Designing a nanobody against a Macrococcus plasmid stabilization system protein

The site on this Macrococcus plasmid stabilization system protein poses a problem of mixed chemistry. Its helices and a neighboring strand display aliphatic and aromatic side chains right beside acidic ones, so a binder has to cover a greasy surface while leaving the nearby charges with partners or access to water.

Target sequence: MEIKRYKVTYLSTFYTDLSEIIEYFQNDLRNNLAAEKFLDDVENAVLKRSKTPLILPPVYINTTLDLCFFRIIVSNYSIYYVVNNDNIEFRRIIHNKRDINTSQL

Starting nanobody sequence: QVQLVESGGGMVQPGGSLRLSCAASGFKFRFHGMSWVRRAPGKGPEWVSYIELVIGTTLYADSVKGRFTISRDNAKNTLYLQMNSLKPEDTALYYCARNKGGYYDFDYWGQGTQVTVSS

Predicted complex (target, then binder):
Amino acid sequence: MEIKRYKVTYLSTFYTDLSEIIEYFQNDLRNNLAAEKFLDDVENAVLKRSKTPLILPPVYINTTLDLCFFRIIVSNYSIYYVVNNDNIEFRRIIHNKRDINTSQL
Amino acid sequence: QVQLVESGGGMVQPGGSLRLSCAASGFKFRFHGMSWVRRAPGKGPEWVSYIELVIGTTLYADSVKGRFTISRDNAKNTLYLQMNSLKPEDTALYYCARNKGGYYDFDYWGQGTQVTVSS
């Protein structure tokens, strides 16, 4: 039995999204505990999904660009990623109530 | 106030090792990616290494891959750089830097710690 290891990468947009969410918890809600819990949940989700990134079907498919967009739901947010060969690329974290255009991913 | 205080620099012969430390305070260390950046005499800043905040994935400049190791201890609010097989080209003032977004994007850095590799 083989366990495939994926290289984890992030787009700069992922870090921007994450920073904005953390700042919202810290500054607007004044709740550092919620910020820490959210980051813990994101860390655990990334670690777990990176071992089996294709365990669930993609939520969006763009056949022209040969891209399949996958999603992890963490609290009120969704993490979007793609898989290229042995790489998993985390692209965005977006609030679940937001309408999604794949050009935003 | 955000503070980053580097230490562990010094003079060393080629092939030697040093371990740099960076004590962080005034912000939630865990919420930020962190980098080492160096400035050799008469040159501009050169990014050296990065460790991200989510799972601790590391990146290195090609010039230091295999010789340097970045690590962090979130419980102690401390960033580290283990430097092995040092070369005269590694002589520089080494800065601990806080990343704003991706690994090129810094918003705070310390005063630096001098590393001198004498031939």
């Amino acid at each position: 039995m083989e366990i495939k290891r994926y290289k984890v990468t992030y787009l700069s947009t992922f870090y921007t999204d994450l920073s904005e969410i953390i700042e919202y918890f810290q500054n607007d809600l004044r709740n550092n505990l919620a910020a820490e819990k959210f980051l813990d949940d994101v860390e655990n989700a990334v670690l777990k999904r990176s071992k089996t990134p294709l365990i669930l079907p993609p939520v969006y498919i763009n056949t022209t660009l040969d891209l399949c967009f996958f999603r992890i739901i963490v609290s009120n947010y969704s993490i979007y990623y793609v898989v290229n060969n042995d790489n998993i690329e985390f692209r965005r974290i977006i609030h679940n109530k937001r309408d999604i255009n794949t050009s935003q991913l | 106030q955000v503070q980053l205080v580097e230490s562990g620099g010094g003079m060393v012969q080629p092939g030697g090792s040093l371990r740099l430390s960076c004590a962080a305070s005034g912000f939630k260390f865990r919420f930020h990616g962190m980098s080492w950046v160096r400035r050799a005499p008469g040159k501009g800043p050169e990014w050296v290494s990065y460790i991200e905040l989510v799972i601790g994935t590391t990146l290195y400049a090609d010039s230091v891959k295999g010789r340097f190791t970045i690590s962090r201890d979130n419980a102690k609010n401390t960033l580290y750089l283990q430097m092995n097989s040092l070369k005269p080209e590694d002589t520089a003032l080494y800065y601990c830097a806080r990343n704003k977004g991706g690994y090129y994007d810094f918003d705070y850095w310390g005063q630096g710690t001098q590393v001198t590799v004498s031939s």

All structures and effects on binding here are computed, not measured, and reflect a structure prediction model's assessment of the interface. Numbering runs sequentially along each chain, without an antibody scheme.

At the start, the binder's CDR1 loop forms salt bridges from K28 to target E36 and from R30 to target D40 and E43, with binder F31 packed alongside. In CDR2, binder Y50 and E52 hydrogen bond to target Y15 and Y10, respectively, while binder L53, V54 and I55 cover a largely nonpolar patch. Each variant is made from, and compared with, the parent sequence, meaning the best design so far. Edits always name binder residues.

1. Problem: What happens when F31M in CDR1 is combined with I55L in CDR2? Solution: The variant ranks far lower, and neither edit is kept. In the parent sequence, F31 rests against target I22, Q26, A35, E36 and L39, and binder I55 against target V8, E43, V46 and L47. The variant cannot be placed reliably on the target. Both edits preserve hydrophobicity, which suggests that shape matters, but their effects cannot be separated.

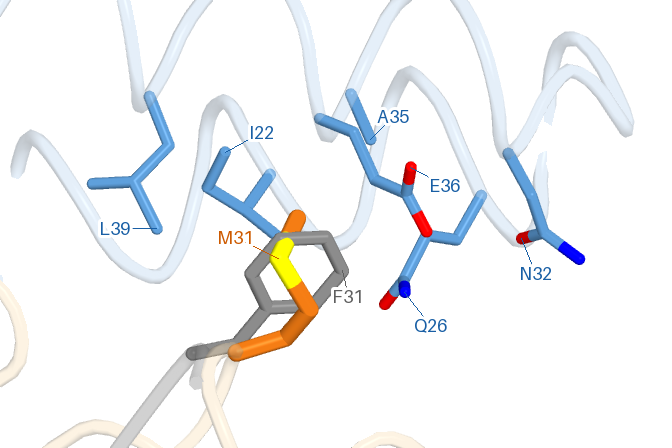
F31M is shown near target I22, Q26, A35, E36 and L39, with the old side chain in gray, the new one in orange and target residues in blue. These views use one predicted model apiece and draw its polar contacts as dashes; the discussion ignores those that don't recur across predictions.

2. Problem: How does L53W in CDR2 affect the design? Solution: Predicted affinity decreases sharply, so leucine stays. L53 fits against target Y15, L18 and L39, whereas the tryptophan variant yields no dependable model of the complex. The broad, rigid indole probably needs more room than these helical side chains leave.

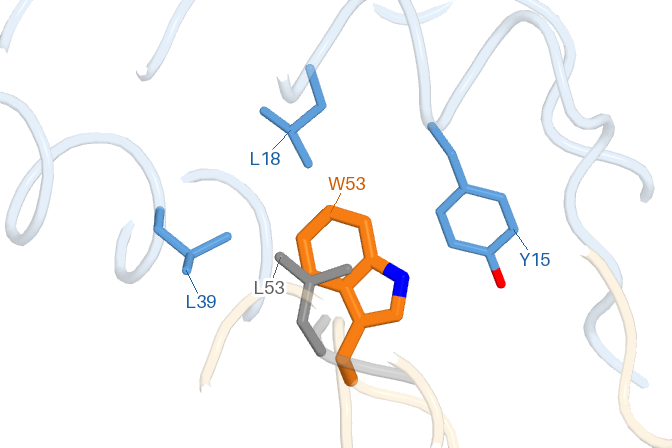
L53W is shown with target Y15, L18 and L39.

3. Problem: What follows from G101N in CDR3? Solution: This variant ranks higher and becomes the parent sequence. Glycine only grazes target Y15, while asparagine makes light contact with target S12, Y15 and T16. A small amide plausibly suits these hydroxyl-bearing neighbors, although such faint contacts do not establish the reason for the gain.

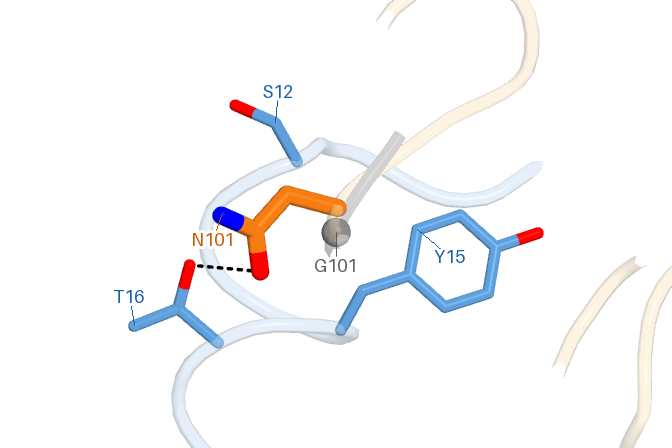
G101N is shown with target S12, Y15 and T16.

4. Problem: Where does E52W in CDR2 rank? Solution: It ranks far lower and is set aside. Glutamate hydrogen bonds to target Y10 and lies against it, but with tryptophan the binding arrangement becomes uncertain. The edit removes a hydrogen bond acceptor and adds considerable bulk, and either could upset the fit beside the target strand.

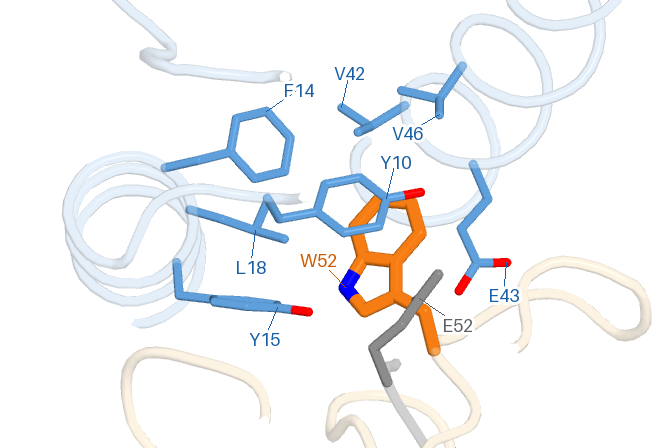
E52W is shown among target residues including Y10, F14, Y15 and L18.

5. Problem: What does Y103P do in CDR3? Solution: Predicted affinity increases, and P103 joins N101 in the parent sequence. The tyrosine has no consistent contact with the target, and proline just brushes target Y15. That contact explains little. Because proline restricts the backbone, it may instead hold the loop in a useful shape.

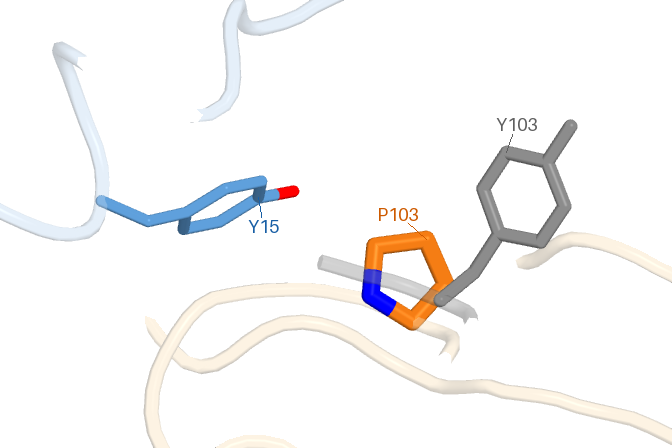
Y103P is shown with target Y15.

6. Problem: How does R30W in CDR1 fare? Solution: The variant ranks far below the parent sequence, which is retained. R30 lies along target L39 and forms salt bridges with target D40 and E43. No trustworthy placement emerges for the tryptophan variant. A neutral ring can offer nonpolar surface but cannot balance two carboxylates, a likely source of the loss.

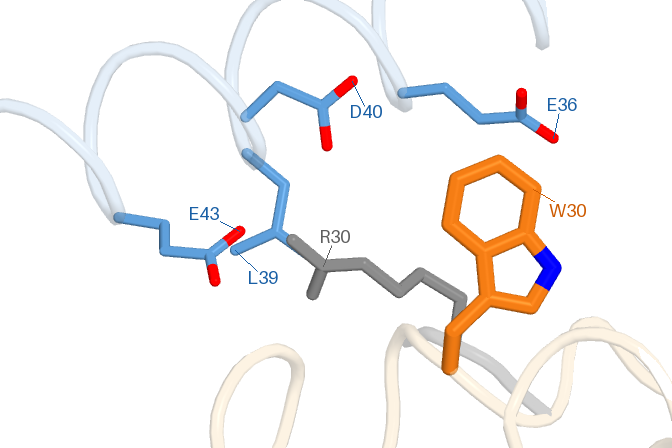
R30W is laid onto the earlier design's pose beside target E36, L39, D40 and E43.

7. Problem: What is the effect of E52Y in CDR2? Solution: There is a large decrease in predicted affinity, so E52 stays. Tyrosine packs against target Y10 and Y15 but lacks glutamate's hydrogen bond to target Y10. Binder T57 and P103 gain packing against target Y10 and Y15, respectively. However, binder L53 loses target Y15 and L18, and binder V54 loses target V42. Together with E52W, this suggests that a ring here sacrifices a useful hydrogen bond and disturbs the adjacent hydrophobic contacts.

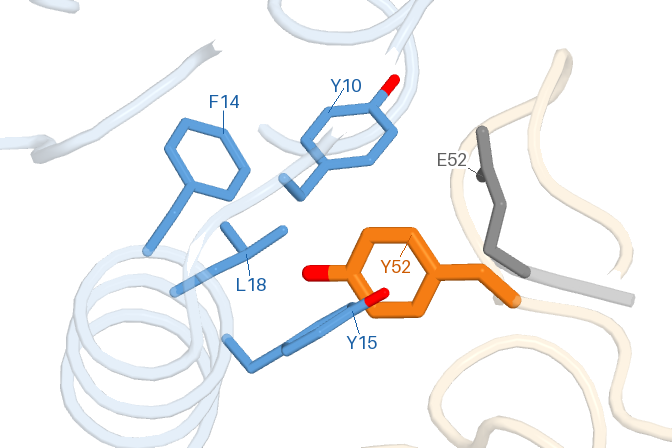
E52Y is shown with target Y10, F14, Y15 and L18.

8. Problem: How does adding a hydroxyl through F31Y change the ranking? Solution: The variant ranks lower and is not kept. Tyrosine preserves this CDR1 position's packing against target I22, Q26, E36 and L39 and adds a hydrogen bond to target E36, but loses target A35. Binder R30 gains a salt bridge to target E36, while binder V54 loses its packing against target E43. The new polar contacts apparently do not repay the altered fit or the cost of taking a hydroxyl out of water.

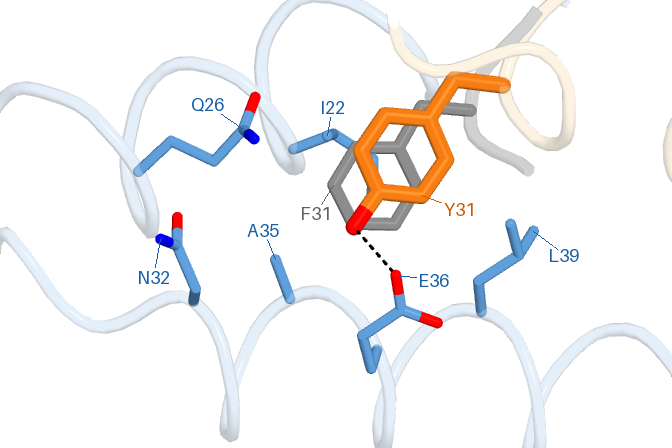
F31Y is shown with target I22, Q26, N32, A35, E36 and L39.

9. Problem: What comes of pairing L53I with I55V in CDR2? Solution: Predicted affinity decreases, and both edits are dropped. Position 53 keeps target L18 and L39 but gives up target Y15. The shorter V55 keeps target V46 and L47 but no longer packs against target V8 or E43. Binder P103 gains packing against target Y15, yet the thinner coverage by CDR2 probably outweighs it. Neither edit can be blamed alone.

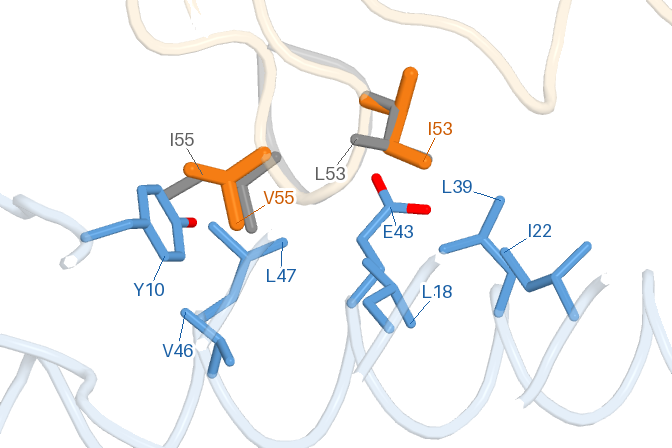
L53I and I55V are shown with target residues including L18, L39, E43, V46 and L47.

10. Problem: How does the design respond to T57Y in CDR2? Solution: It ranks far lower, leaving the parent sequence unchanged. Threonine only skims target V8, and with tyrosine the model finds no convincing binding position. Losing so slight a contact hardly explains the result, but a large ring may crowd this edge of the interface.

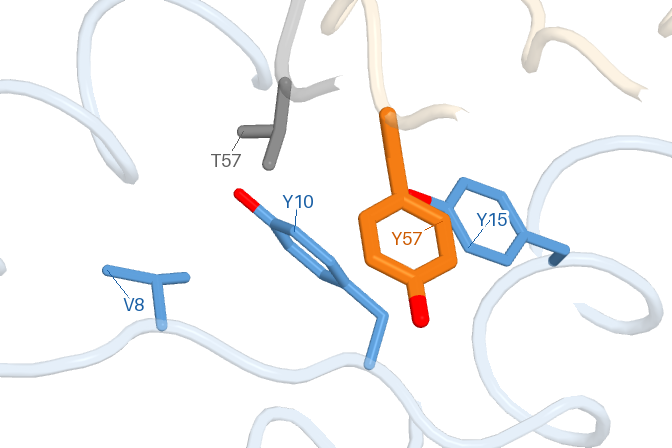
T57Y is shown with target V8, Y10 and Y15.

11. Problem: What happens with V54L in CDR2 and K100V in CDR3? Solution: The pair ranks lower and is not carried forward. Leucine 54 retains target V42 and E43 and reaches target F14, but loses target Y10 and V46. Binder L53 also loses target Y15. Position 100 goes from a glancing contact with target S19 to a backbone hydrogen bond with it. The rearranged CDR2 packing may cost more than that bond supplies, though removing the lysine could also contribute.

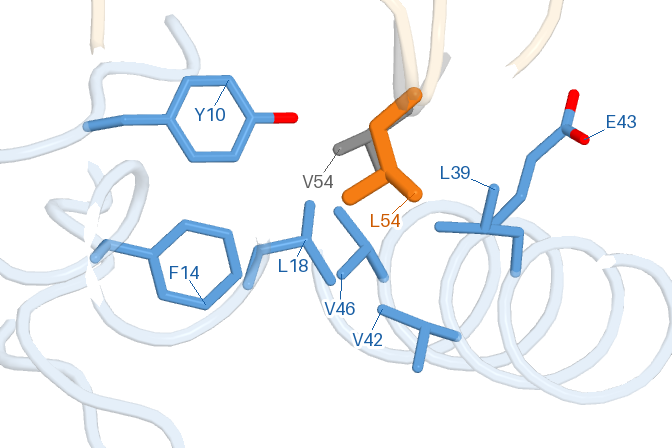
V54L is shown with target residues including Y10, F14, V42, E43 and V46.

12. Problem: What does F31K do in CDR1? Solution: Predicted affinity decreases steeply, and F31 remains. Phenylalanine spans target I22, Q26, A35, E36 and L39, whereas the lysine variant has no reliable docking geometry. Although target E36 offers an opposite charge, a flexible, charged chain is probably a poor substitute for a flat ring against the nonpolar parts of this patch.

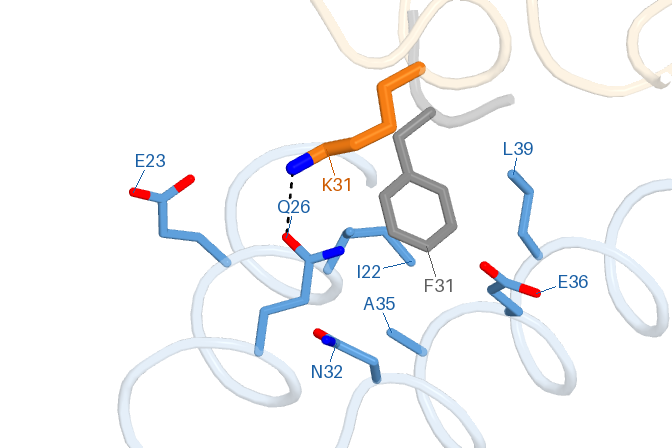
F31K is shown with target residues including I22, E23, Q26, A35, E36 and L39.

13. Problem: Where does the CDR2 combination of V54I and T57N rank? Solution: It ranks higher, and both edits enter the parent sequence. Like valine, I54 contacts target Y10 and V46, but it trades target V42 and E43 for target F14 and L18. N57 stays in light contact with target V8, as threonine does. Isoleucine keeps valine's branching near the backbone and adds a carbon, which may fill the hydrophobic patch better. Still, the gain belongs to the pair, since neither edit is tested alone.

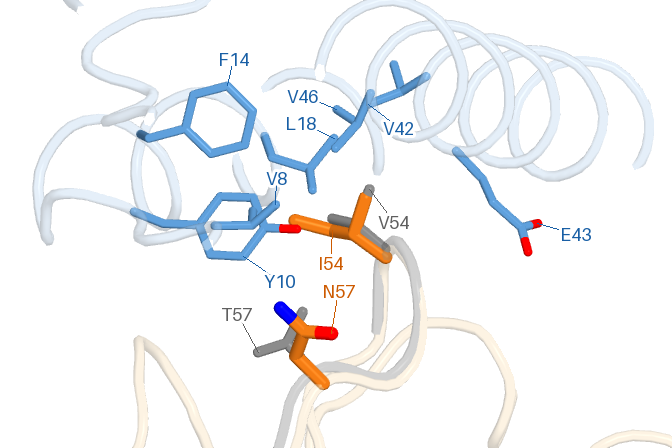
V54I and T57N are shown with target residues including V8, Y10, F14, L18 and V46.

14. Problem: What results from R30K in CDR1 together with L53K in CDR2? Solution: The variant ranks far lower and is discarded. R30 normally bridges target D40 and E43, and binder L53 sits against target Y15, L18 and L39. The variant's contacts are too uncertain to read. Lysine keeps the charge at position 30 but lacks arginine's broad hydrogen bonding group, while at position 53 it brings charge into greasy surroundings. Either change could be costly.

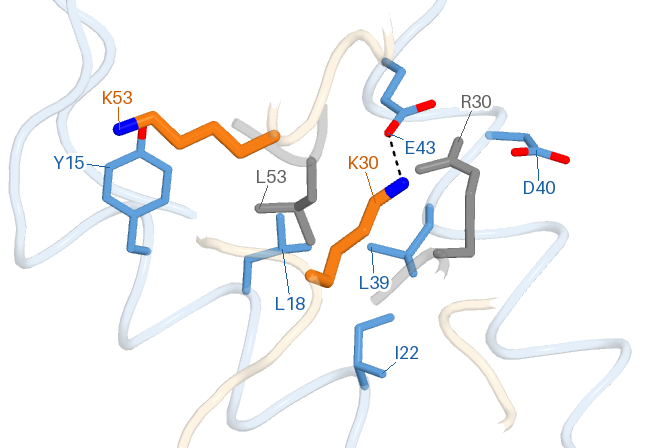
R30K and L53K are shown with target Y15, L18, I22, L39, D40 and E43.

15. Problem: What happens when N101G restores the starting residue in CDR3? Solution: Predicted affinity is essentially unchanged, and the parent sequence keeps N101. Asparagine now lightly touches target Y15, T16 and S19, and glycine only target Y15. The advantage seen in variant 3 is not evident here, so it may depend on the surrounding sequence.

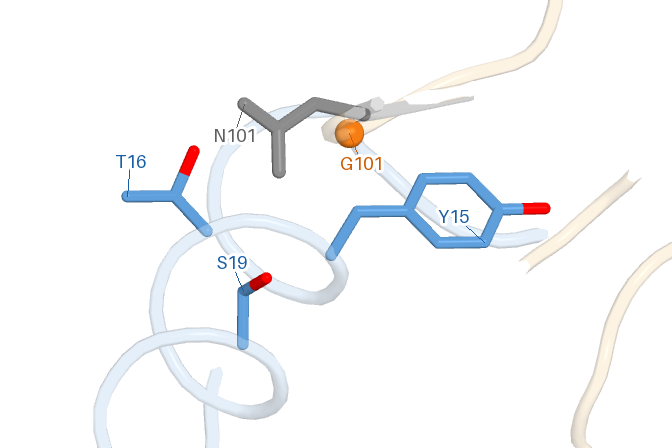
N101G is shown with target Y15, T16 and S19.

16. Problem: How does I54F in CDR2 compare with the parent sequence? Solution: It ranks far lower, so isoleucine stays. I54 nestles among target Y10, F14, L18 and V46, while the phenylalanine variant cannot be positioned with confidence. Aromatic neighbors might seem to invite another ring, but the space probably cannot accommodate one.

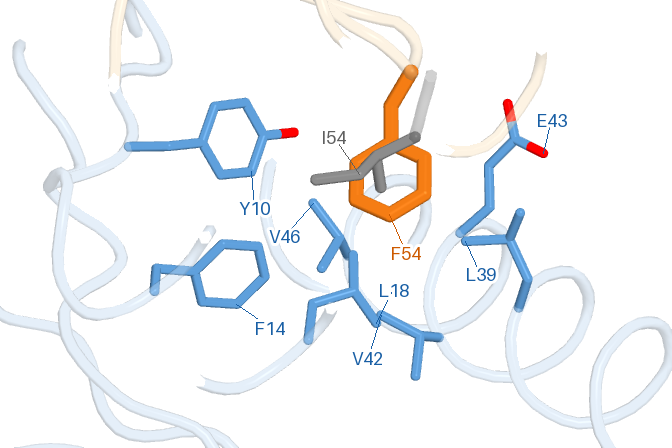
I54F is shown with target residues including Y10, F14, L18 and V46.

17. Problem: What is the effect of N57T in CDR2 with G102N in CDR3? Solution: Predicted affinity decreases, and neither edit is adopted. Position 57 grazes target V8 either way. Position 102 loses its faint contact with target Y15, and binder I54 gains packing against target E43. These small shifts do not explain the decline. Glycine may permit a useful loop conformation, or asparagine may be preferable at position 57.

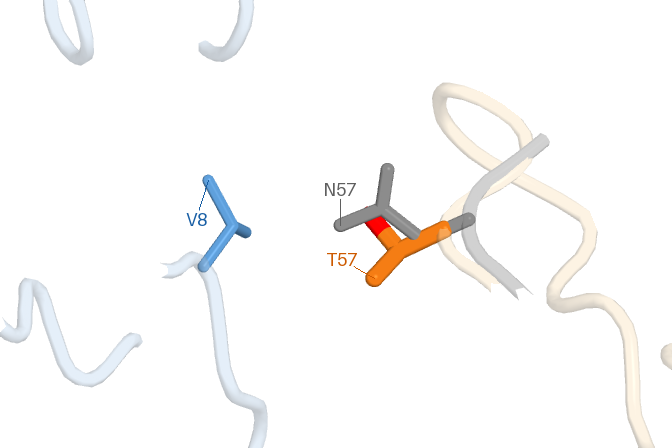
N57T is shown with target V8.

18. Problem: Where does R30F in CDR1 leave the design? Solution: The variant ranks far lower, and R30 is retained. Phenylalanine could in principle cover target L39 as arginine does, but it cannot form the salt bridges to target D40 and E43, and no credible complex is predicted. As with R30W, the likely lesson is that nonpolar surface cannot replace charge pairing here.

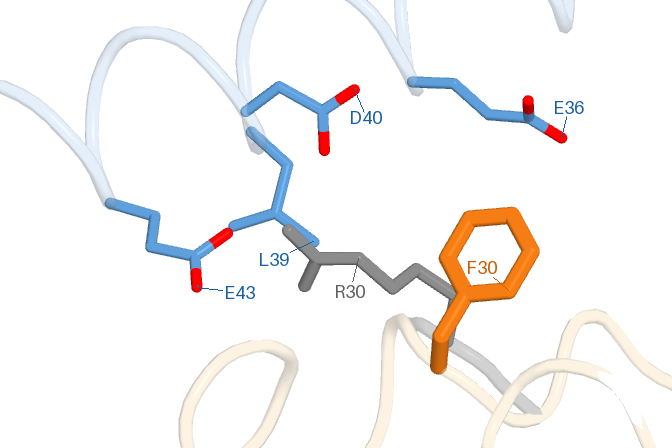
R30F is laid onto the earlier design's pose beside target E36, L39, D40 and E43.

The best design overall is variant 13, which carries V54I, T57N, G101N and Y103P. It ranks far higher than the start, and its interface is predicted with moderate confidence.

Final nanobody sequence: QVQLVESGGGMVQPGGSLRLSCAASGFKFRFHGMSWVRRAPGKGPEWVSYIELIIGNTLYADSVKGRFTISRDNAKNTLYLQMNSLKPEDTALYYCARNKNGPYDFDYWGQGTQVTVSS

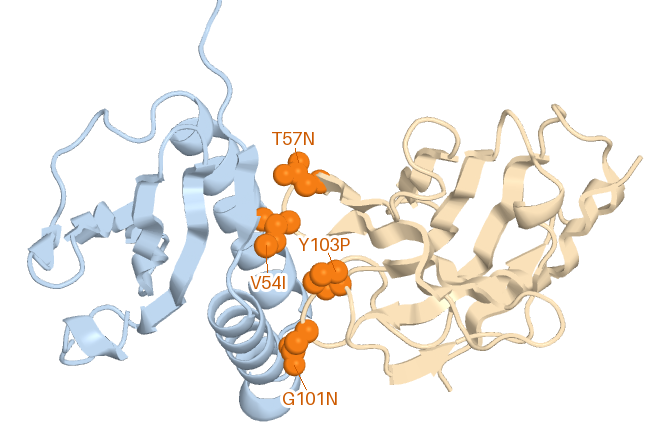
The final complex is shown with the target in pale blue, the binder in pale orange and the side chains that differ from the start as orange spheres.

For this target, the predictions favor an interface carried by CDR1 and CDR2. In CDR1, they favor arginine at position 30, paired with target D40 and E43, and phenylalanine at position 31, against the patch around target I22, A35 and L39. In CDR2, they favor glutamate at position 52 to hydrogen bond with target Y10, followed by the aliphatic run of binder L53, I54 and I55 across the hydrophobic surface. Binder K28 and Y50 add polar contacts with target E36 and Y15, though no variant tests them.

At the margins, the predictions favor proline at binder position 103 and are compatible with small residues at 57 and 102, while position 101 accepts asparagine or glycine in the final background. They argue against aromatic replacements at binder positions 30, 52, 53, 54 and 57, and against lysine or tyrosine at 31. Even conservative swaps can rank lower, and an added hydrogen bond is no assurance of higher predicted affinity when existing packing is lost.